# Mutating a minibinder against an HTH hxlR-type protein

The target was an HTH hxlR-type domain-containing protein from Actinomycetes.

Target sequence: MAEAYTVMAASCPSRVILHRIGARWTIFVITALADREMRFTELKAYIQGITPKVLTETLRSLEHDGLIERTDRGGSVRHVSYSLTPLGRSLLVPLAAVRTWAENHVPDVQAANARQETPETNAYQQPVTSRQARTPSRR

Starting binder: NSIYRKLEKLLEKLAENGVSAYEIALAFIEFAEENTDNDDIIDAVADLADDAEKIDDAEELIEILEEIIEKIVKEDDDDDDDDDQ

Modelled complex:
């Protein structure tokens, strides 16, 4: 029988999997493939901000781990599409939980970041009169 | 700059550095992305690059990728402005 896996062991292979699901681009690629297969350019367009290098590296890593599969449906010329394997699809639920947590706690995390960038004596200078939706969040 | 000059520079860089098949494939995908908006050509390069590990000969991989890139060059004969994105 294979030995039991625990993420607390430094050599445990489950750490590689956790590293993959902690990567932003892995979450985005698996999410993008949830409803249909996609070609390289469709994935790149769907995942705003991903570079060709990062997409290529992410796809190769996910295929190596058996989370996606590559299908060539071309006749006279190659026509490759990517889709989730059953193993990759089983990741949708846990990844959605992590994504949902992140989406729900943006204000909390940003508030904590702002306190660390602002001296505590200045942290309470903002009036409580209204929570202005317009904050300088850019640049 | 013409696509021919850009392709020549890419080939010189690849020859100079002694790169792996994976690095060659990635360089050609990036070249296609930078020099055309034609998704069919970019997909064709990407589709072949996914097989880079199966191609034993780096010269063969480069030759196949060059053939696809030449479609970019032909589409962009004298159109340096790239108005057909």
């Amino acid at each position: 029988m294979a030995e039991a896996y625990t993420v607390m062991a430094a050599s445990c292979p489950s750490r590689v999997i956790l590293h993959r699901i902690g990567a932003r681009w892995t979450i985005f690629v698996i999410t993008a493939l949830a409803d249909r297969e996609m070609r390289f350019t469709e994935l790149k367009a769907y995942i705003q901000g991903i570079t060709p290098k990062v997409l290529t590296e992410t796809l190769r890593s996910l295929e190596h781990d058996g989370l996606i599969e590559r299908t060539d449906r071309g006749g006279s010329v190659r026509h490759v599409s990517y889709s989730l394997t059953p193993l990759g699809r089983s990741l949708l639920v846990p990844l959605a939980a992590v994504r949902t947590w992140a989406e729900n706690h943006v204000p909390d995390v940003q508030a904590a970041n702002a306190r660390q960038e602002t001296p505590e004596t200045n942290a309470y200078q903002q009036p409580v009169t209204s929570r202005q939706a317009r904050t300088p969040s850019r640049r | 700059n013409s696509i021919y000059r850009k392709l020549e520079k890419l080939l010189e860089k690849l020859a100079e550095n002694g790169v792996s098949a994976y690095e060659i494939a990635l360089a050609f995908i990036e070249f296609a992305e930078e020099n055309t908006d034609n998704d069919d050509i970019i997909d064709a390069v990407a589709d072949l690059a996914d097989d880079a590990e199966k191609i034993d000969d780096a010269e063969e991989l480069i030759e196949i990728l060059e053939e696809i890139i030449e479609k970019i060059v032909k589409e962009d004969d004298d159109d340096d402005d790239d108005d057909d994105q």

Every structure and binding outcome here was predicted by computer, and none was measured.

## Candidate 1: Leu26His, Asp50Glu and Glu53Arg

The starting binder served as the first parent. Its Leu26, in helix 2, lay against target Lys53 and Thr56. In helix 3, its Asp50 touched target Arg70, and its Glu53 formed a salt bridge with target Arg60.

Together, the mutations greatly reduced predicted binding. The model could not place this binder reliably. Arginine facing target Arg60 may have turned attraction into repulsion, although no mutation could be singled out.

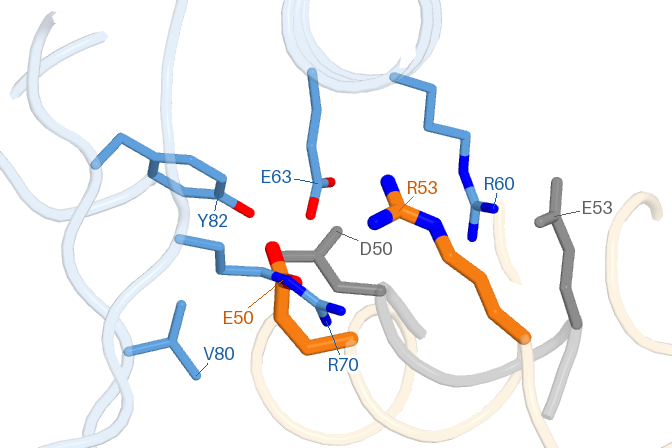
Asp50Glu and Glu53Arg overlaid on the parent's pose near target Arg60 and Arg70, with old side chains gray, new ones orange and target residues blue. Each close-up shows one of several predicted models, with close polar atoms joined by dashes; some don't hold up in repeat predictions, and the text doesn't count them.

## Candidate 2: Ile29Tyr

Ile29, in binder helix 2, made a hydrophobic contact with target Phe40.

With tyrosine there, the design was less likely to bind, by the model, and the parent was kept. No dependable binding arrangement emerged. The larger ring and polar hydroxyl may have fitted poorly beside the target's phenylalanine.

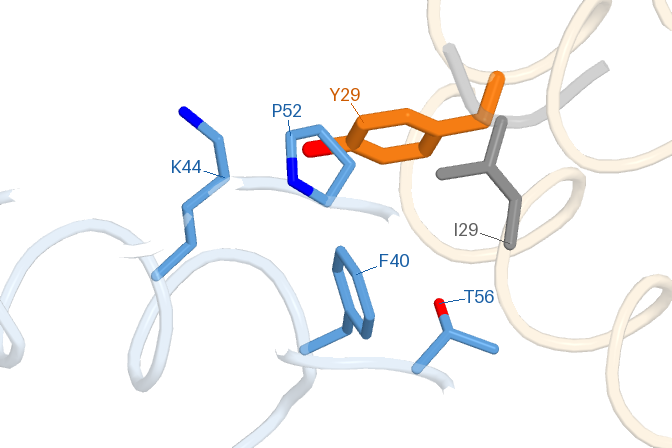
Ile29Tyr near target Phe40, Lys44 and Pro52.

## Candidate 3: Leu26Ile

Binder Leu26, resting on target Lys53 and Thr56, was exchanged for its isomer.

Predicted binding was essentially unchanged, and the parent stayed. Isoleucine touched target Lys53 but no longer Thr56. A similar hydrophobic volume was apparently enough, despite the different branching.

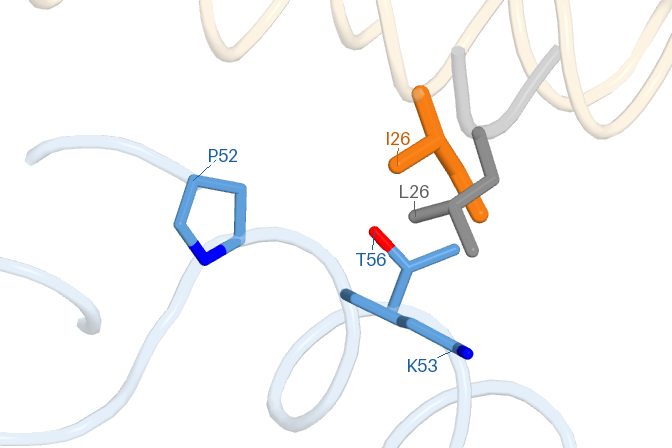
Leu26Ile beside target Pro52, Lys53 and Thr56.

## Candidate 4: Asp47Asn

Asp47, in binder helix 3, formed a salt bridge with target Arg39, touched target Arg78 and Val80, and hydrogen-bonded to that valine's backbone.

The mutation was predicted to destabilize the complex and was dropped. The binder's position became uncertain. Asparagine preserves aspartate's size but removes its charge, which suggested that charge mattered here in this parent.

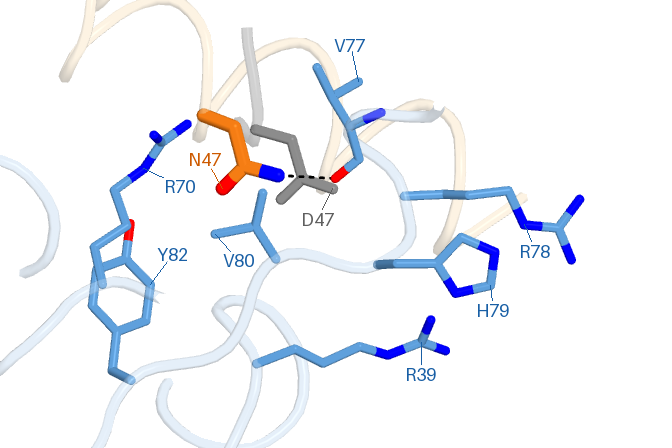
Asp47Asn among target Arg39, Arg78 and Val80.

## Candidate 5: Asp50Met

Binder Asp50, whose only partner was target Arg70, became a longer, uncharged methionine.

Predicted binding improved greatly, and this candidate became the parent. Met50 reached target Leu59, Arg60, Glu63, Arg70 and Tyr82. Its flexible chain probably filled a patch lined by leucine, tyrosine and the carbon portions of charged side chains, where burying an aspartate would be costly.

Nearby salt bridges also rearranged. Binder Asp40 picked up target Arg39, while binder Asp47 left that arginine and the target Val80 backbone to pair with target Arg70 and Arg78. Binder Asp51 lost its bridge to target Arg78.

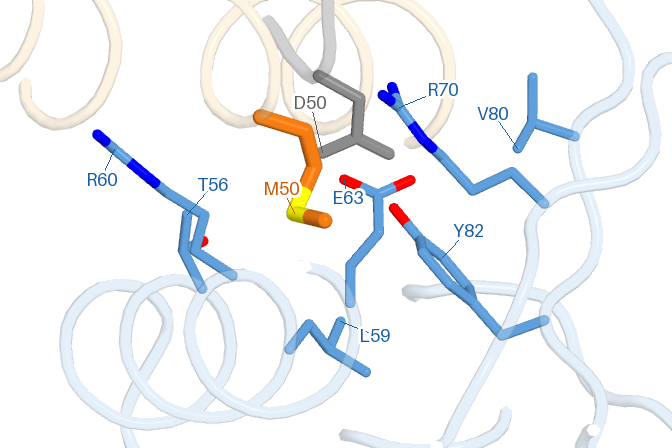
Asp50Met among target Leu59, Arg60, Glu63, Arg70 and Tyr82.

## Candidate 6: Glu53Asp

In the Met50 parent, binder Glu53 still paired with target Arg60. This mutation shortened it by one carbon.

The design was about as likely to bind, by the model, and was not adopted. Aspartate kept the salt bridge, so exact length seemed unimportant.

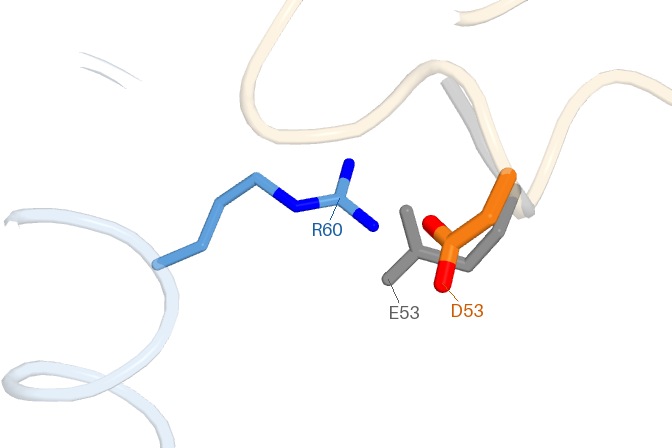
Glu53Asp facing target Arg60.

## Candidate 7: Asp39Leu, Asp43Tyr and Met50Val

Along binder helix 3, Asp39 touched target Thr41, and Asp43 hydrogen-bonded to that threonine's side chain and backbone while pairing with target Arg39. Binder Met50 occupied the patch around target Leu59.

The combination was predicted to destabilize the complex severely and was discarded. No trustworthy placement was found. Losing the polar network of binder Asp43, shortening the methionine, or both could have been responsible.

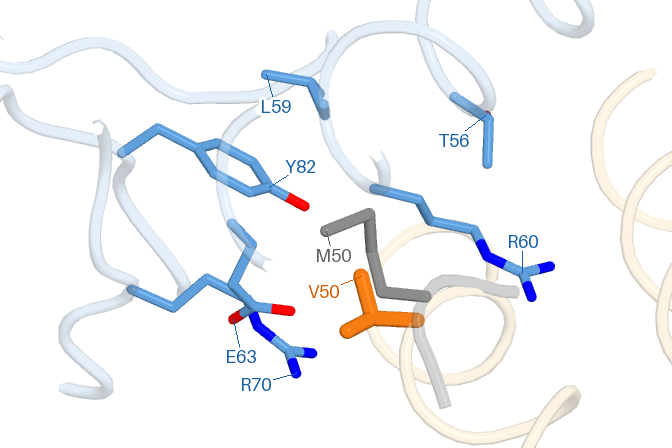
Met50Val overlaid on the parent's pose near target Leu59, Arg60 and Tyr82.

## Candidate 8: Asp47Glu

Binder Asp47, now paired with target Arg70 and Arg78 and touching target Val80, was lengthened to glutamate.

Predicted binding hardly moved, so aspartate stayed. Glu47 kept target Arg70 and Val80 but traded the Arg78 bridge for a hydrogen bond to target Tyr82. Binder Met50 gained target Thr56 and lost Glu63. These gains and losses may have balanced.

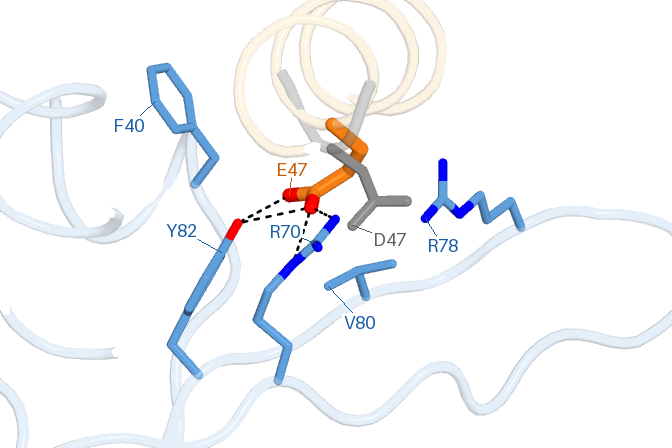
Asp47Glu near target Arg70, Arg78 and Tyr82.

## Candidate 9: Asp47Asn, Met50Ile and Asp51Gln

Binder Asp47 and Asp51 both formed salt bridges with target Arg70, with Asp51 also close to the like-charged target Glu63. Between them, binder Met50 touched both of those target residues.

This candidate was far less likely to bind, by the model, and was set aside. Asn47 hydrogen-bonded to target Arg70 and Tyr82, and Gln51 leaned on Arg70. Ile50 retained target Leu59, Arg60 and Tyr82 and added Thr56, but missed Glu63 and Arg70. Lost charge and shorter reach were both plausible causes.

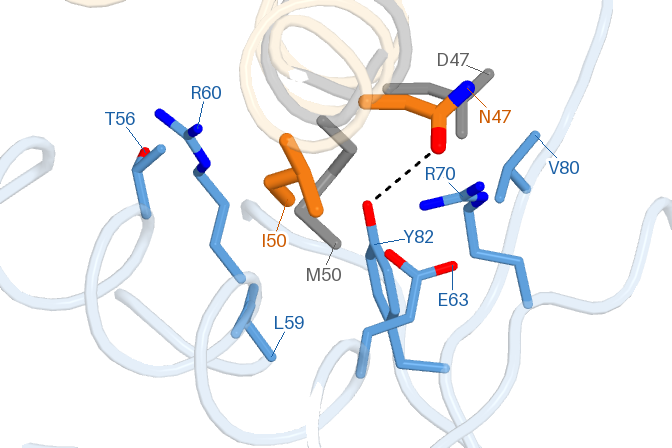
Met50Ile and Asp47Asn near target Leu59, Arg70 and Tyr82.

## Candidate 10: Glu33Asn, Ala44Leu and Asp47Ser

Glu33, in binder helix 2, formed a salt bridge with target Lys44. In helix 3, Ala44 grazed target Val77, and Asp47 paired with target Arg70 and Arg78.

Predicted binding was reduced, leaving the parent in place. Asn33 touched target Lys44 and Pro52, Leu44 only brushed target Arg78, and Ser47 hydrogen-bonded to target Arg70. Binder Tyr22 lost target Thr56. The neutral replacements probably did not make up for the missing salt bridges.

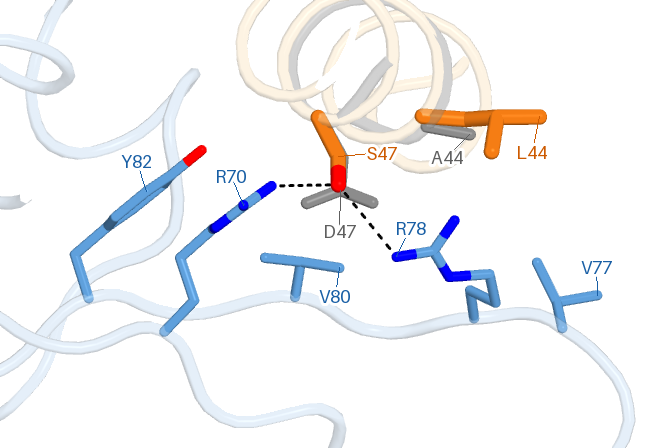
Asp47Ser and Ala44Leu near target Arg70, Val77 and Arg78.

## Candidate 11: Glu33Pro, Asp40Gln and Lys71Leu

Binder Glu33 and Asp40 paired with target Lys44 and Arg39, respectively. Lys71, in binder helix 4, touched target Val77 and hydrogen-bonded to the backbone of target Ser76.

The mutations sharply reduced predicted binding and were not kept. Pro33 only skimmed target Pro52, while Gln40 and Leu71 found no lasting partner. Besides the lost polar interactions, proline may have distorted helix 2, since it cannot donate a backbone hydrogen bond.

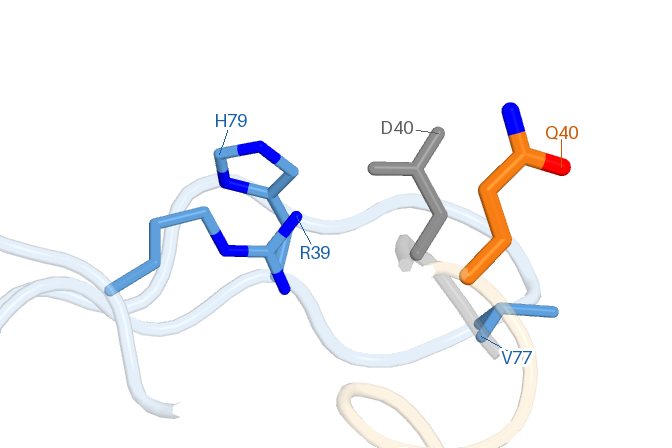
Asp40Gln near target Arg39, Val77 and His79.

## Candidate 12: Glu33Arg, Asp47Ala and Glu53Val

Each of these binder acids faced positive charge on the target: Glu33 met Lys44, Asp47 met Arg70 and Arg78, and Glu53 met Arg60.

Replacing them made the design much less likely to bind, by the model, and the parent stood. The prediction settled on no reliable arrangement. Removing acids while adding an arginine probably spoiled the charge match with this basic surface.

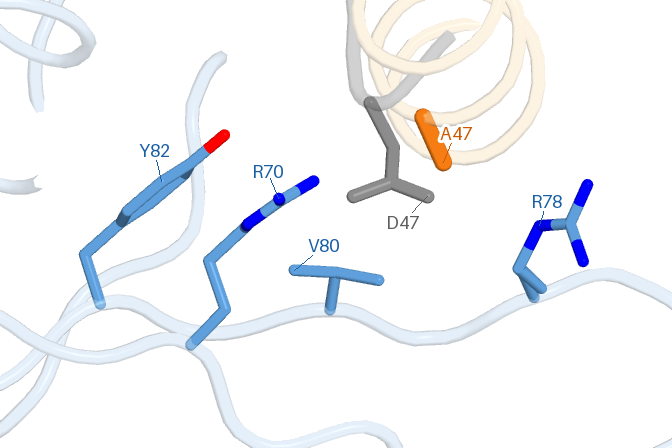
Asp47Ala overlaid on the parent's pose near target Arg70 and Arg78.

## Candidate 13: Tyr22Phe, Leu26Ile and Asp47Asn

In binder helix 2, Tyr22 lay against target Thr56, Glu57 and Arg60, and Leu26 against target Lys53 and Thr56. Binder Asp47 held its bridges to target Arg70 and Arg78.

The set was predicted to stabilize the complex, and all three mutations joined Met50 in the new parent. Phe22 kept the tyrosine's partners and added target Lys53, while Ile26 kept the leucine's. Asn47 gave up the salt bridges but hydrogen-bonded to target Arg70 and still touched Val80.

Better nonpolar packing along helix 2 was one possible reason, but Tyr22Phe was never tested alone. Asp47Asn had reduced predicted binding in the starting design, so either its effect depended on its surroundings or the other mutations outweighed it.

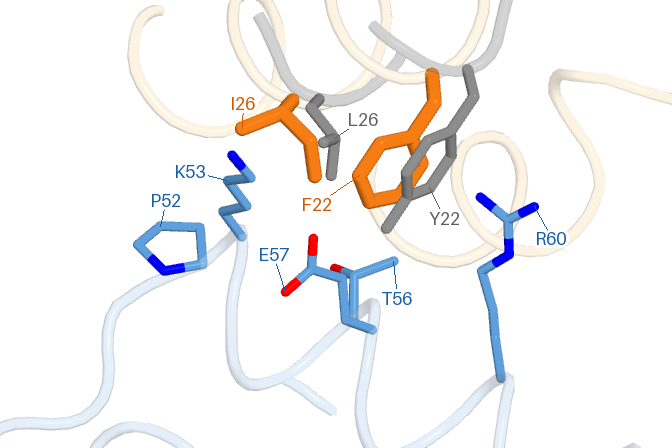
Tyr22Phe and Leu26Ile beside target Lys53, Thr56, Glu57 and Arg60.

## Candidate 14: Ile42Leu

Ile42, in binder helix 3, sat against target Thr41.

Leucine reduced predicted binding and was not retained. It still touched Thr41, but binder Ile29, Glu30 and Glu33 lost their packing against target Phe40, Pro52 and Lys44, respectively. The altered branching may have shifted how neighbouring helix 2 met the target.

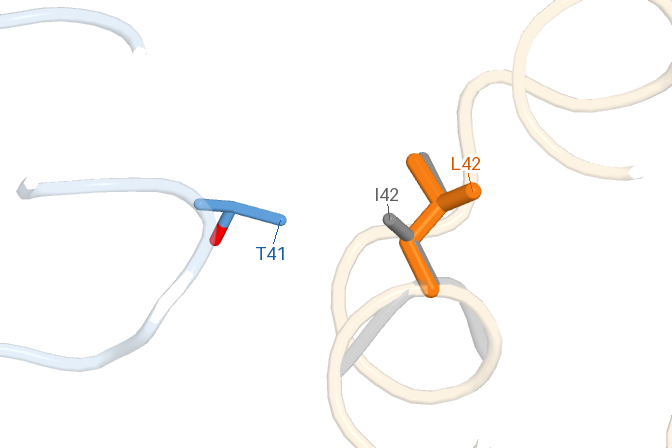
Ile42Leu beside target Thr41.

## Candidate 15: Ile29Tyr, Ile42Leu and Ala49Asn

Binder Ile29 touched target Phe40 and Pro52, and binder Ile42 touched target Thr41. Ala49, in binder helix 3, was just within reach of target Thr56 and Arg60.

By the model, this candidate was less likely to bind, and it went no further. Tyr29 and Leu42 kept those partners, and Asn49 hydrogen-bonded through its backbone to target Arg60. However, binder Ile26, Glu30 and Glu33 lost packing against target Thr56, Pro52 and Lys44, again suggesting a poorly seated helix 2.

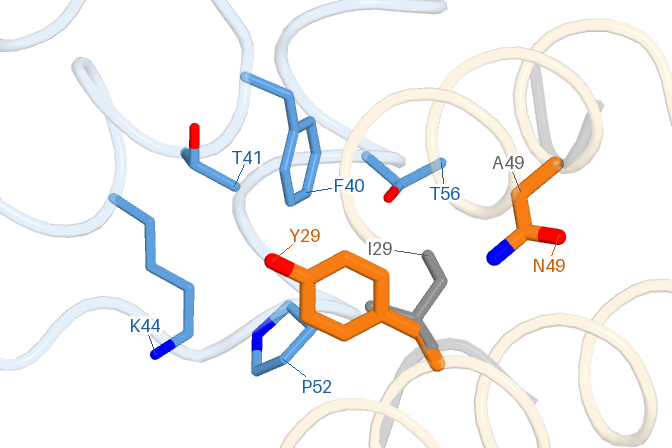
Ile29Tyr and Ala49Asn with target Phe40, Pro52 and Thr56.

## Candidate 16: Ala49Asn, Glu75Lys and Asp76Ile

Binder Ala49 lightly touched target Thr56 and Arg60, whereas Glu75 and Asp76, in binder helix 4, had no consistent target partners.

Predicted binding was greatly reduced, and the parent remained. Asn49 pressed on target Thr56, while Lys75 and Ile76 stayed unengaged. Binder Ala44 gained packing against target Val77, and binder Glu30 lost target Pro52. These modest shifts did not explain so large a decline.

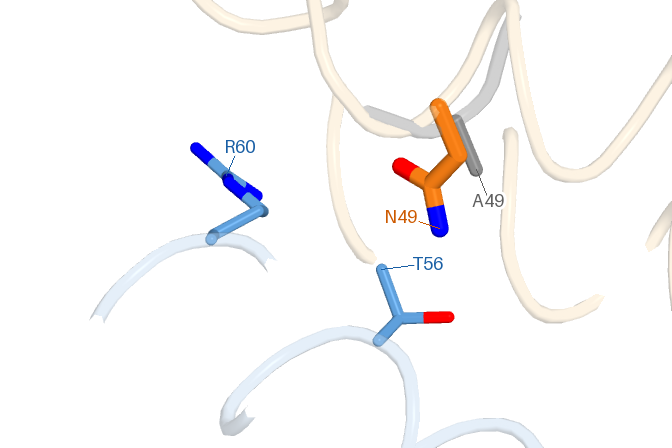
Ala49Asn near target Thr56 and Arg60.

## Candidate 17: Ala49Asn

Binder Ala49, with its glancing contact to target Thr56 and Arg60, was next mutated alone.

Asparagine was predicted to destabilize the complex strongly, so alanine stayed. This mutation could therefore have sufficed for the previous result. Asn49 made a backbone hydrogen bond to target Arg60, and the contacts revealed no cause for the decline. A larger polar group may have been hard to accommodate so close to the target helix.

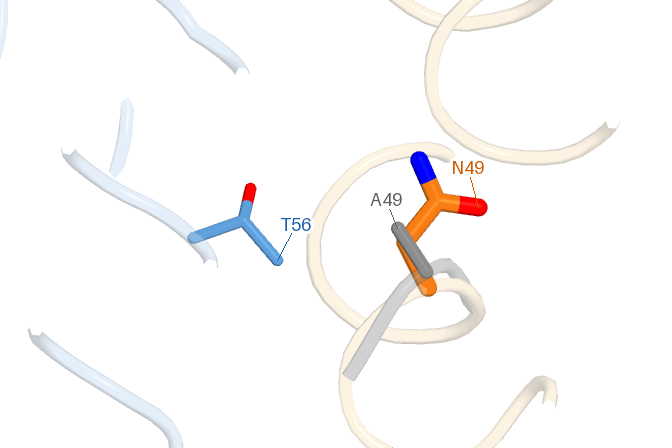
Ala49Asn beside target Thr56.

## Candidate 18: Glu53Asp

Binder Glu53, still paired with target Arg60, was shortened again, this time in the parent from candidate 13.

Predicted binding was practically unchanged, and glutamate was kept. Aspartate preserved the salt bridge in this background too, supporting the inference that either acid could serve.

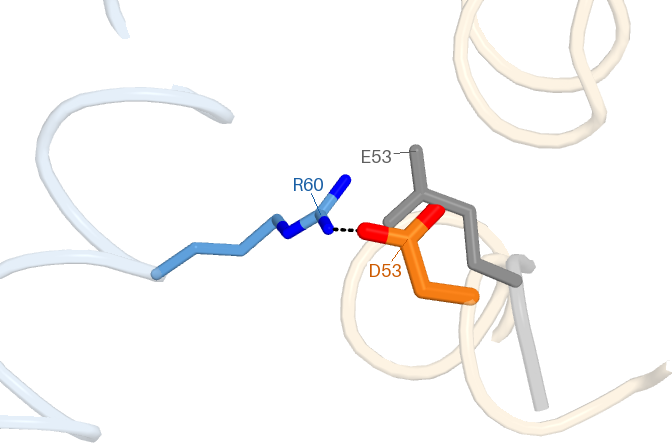
Glu53Asp next to target Arg60.

## Candidate 19: Ile24Ser

Ile24, in binder helix 2, made no persistent contact with the target.

Serine left the design less likely to bind, by the model, and was rejected. It did not engage the target either, although binder Glu23 gained a salt bridge to target Lys53, and binder Glu53 and Ile72 gained packing against target Arg60 and Arg78. Those gains did not account for the outcome. Isoleucine may instead have supported the binder's own fold.

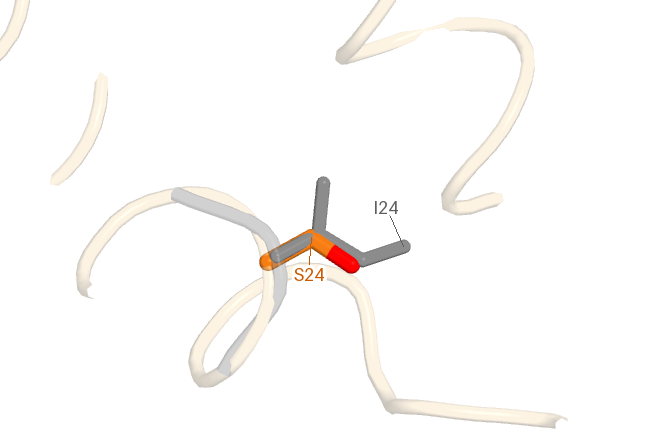
Ile24Ser, with no target residue near enough to be drawn.

## The final design: Tyr22Phe, Leu26Ile, Asp47Asn and Asp50Met

Candidate 13 was the best design overall. Its interface was predicted with confidence, and it was far more likely to bind, by the model, than the starting binder.

Final sequence: NSIYRKLEKLLEKLAENGVSAFEIAIAFIEFAEENTDNDDIIDAVANLAMDAEKIDDAEELIEILEEIIEKIVKEDDDDDDDDDQ

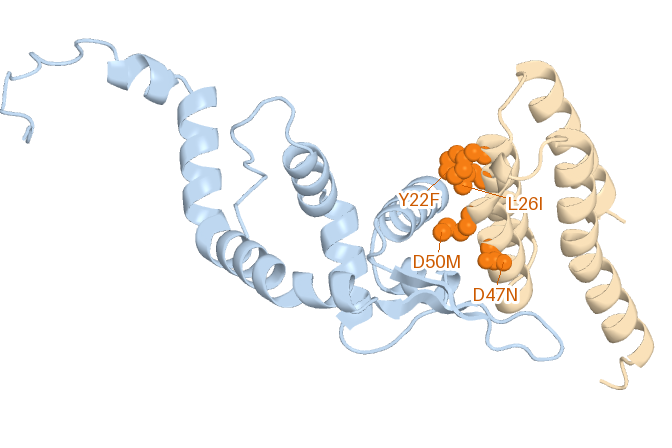
The whole final complex, with the target pale blue, the binder pale orange and side chains that differ from the start as orange spheres.

## What this target wanted from a binder

The predictions most clearly favored a long, flexible, nonpolar side chain at binder position 50, where methionine reached the patch around target Leu59 and Tyr82. Valine and isoleucine appeared there only in combinations that fared poorly. Hydrophobic packing also came from binder Phe22 and Ile26 against target Lys53 and Thr56, binder Ile29 and Ala46 against target Phe40, and binder Ile42 against target Thr41.

Around that packing, the predictions favored acids facing the target's basic residues: binder Glu33 for Lys44, Asp40 and Asp43 for Arg39, Asp51 for Arg70, and either acid at position 53 for Arg60. Much of this evidence came from combined mutations. With Met50 present, binder position 47 accepted either acid near target Arg70, or asparagine when accompanied by Phe22 and Ile26.

The predictions argued against removing several interface acids at once, and against tyrosine at binder position 29, leucine at 42, serine at 24 and especially asparagine at 49. Even positions with little or no target contact were not necessarily free to change.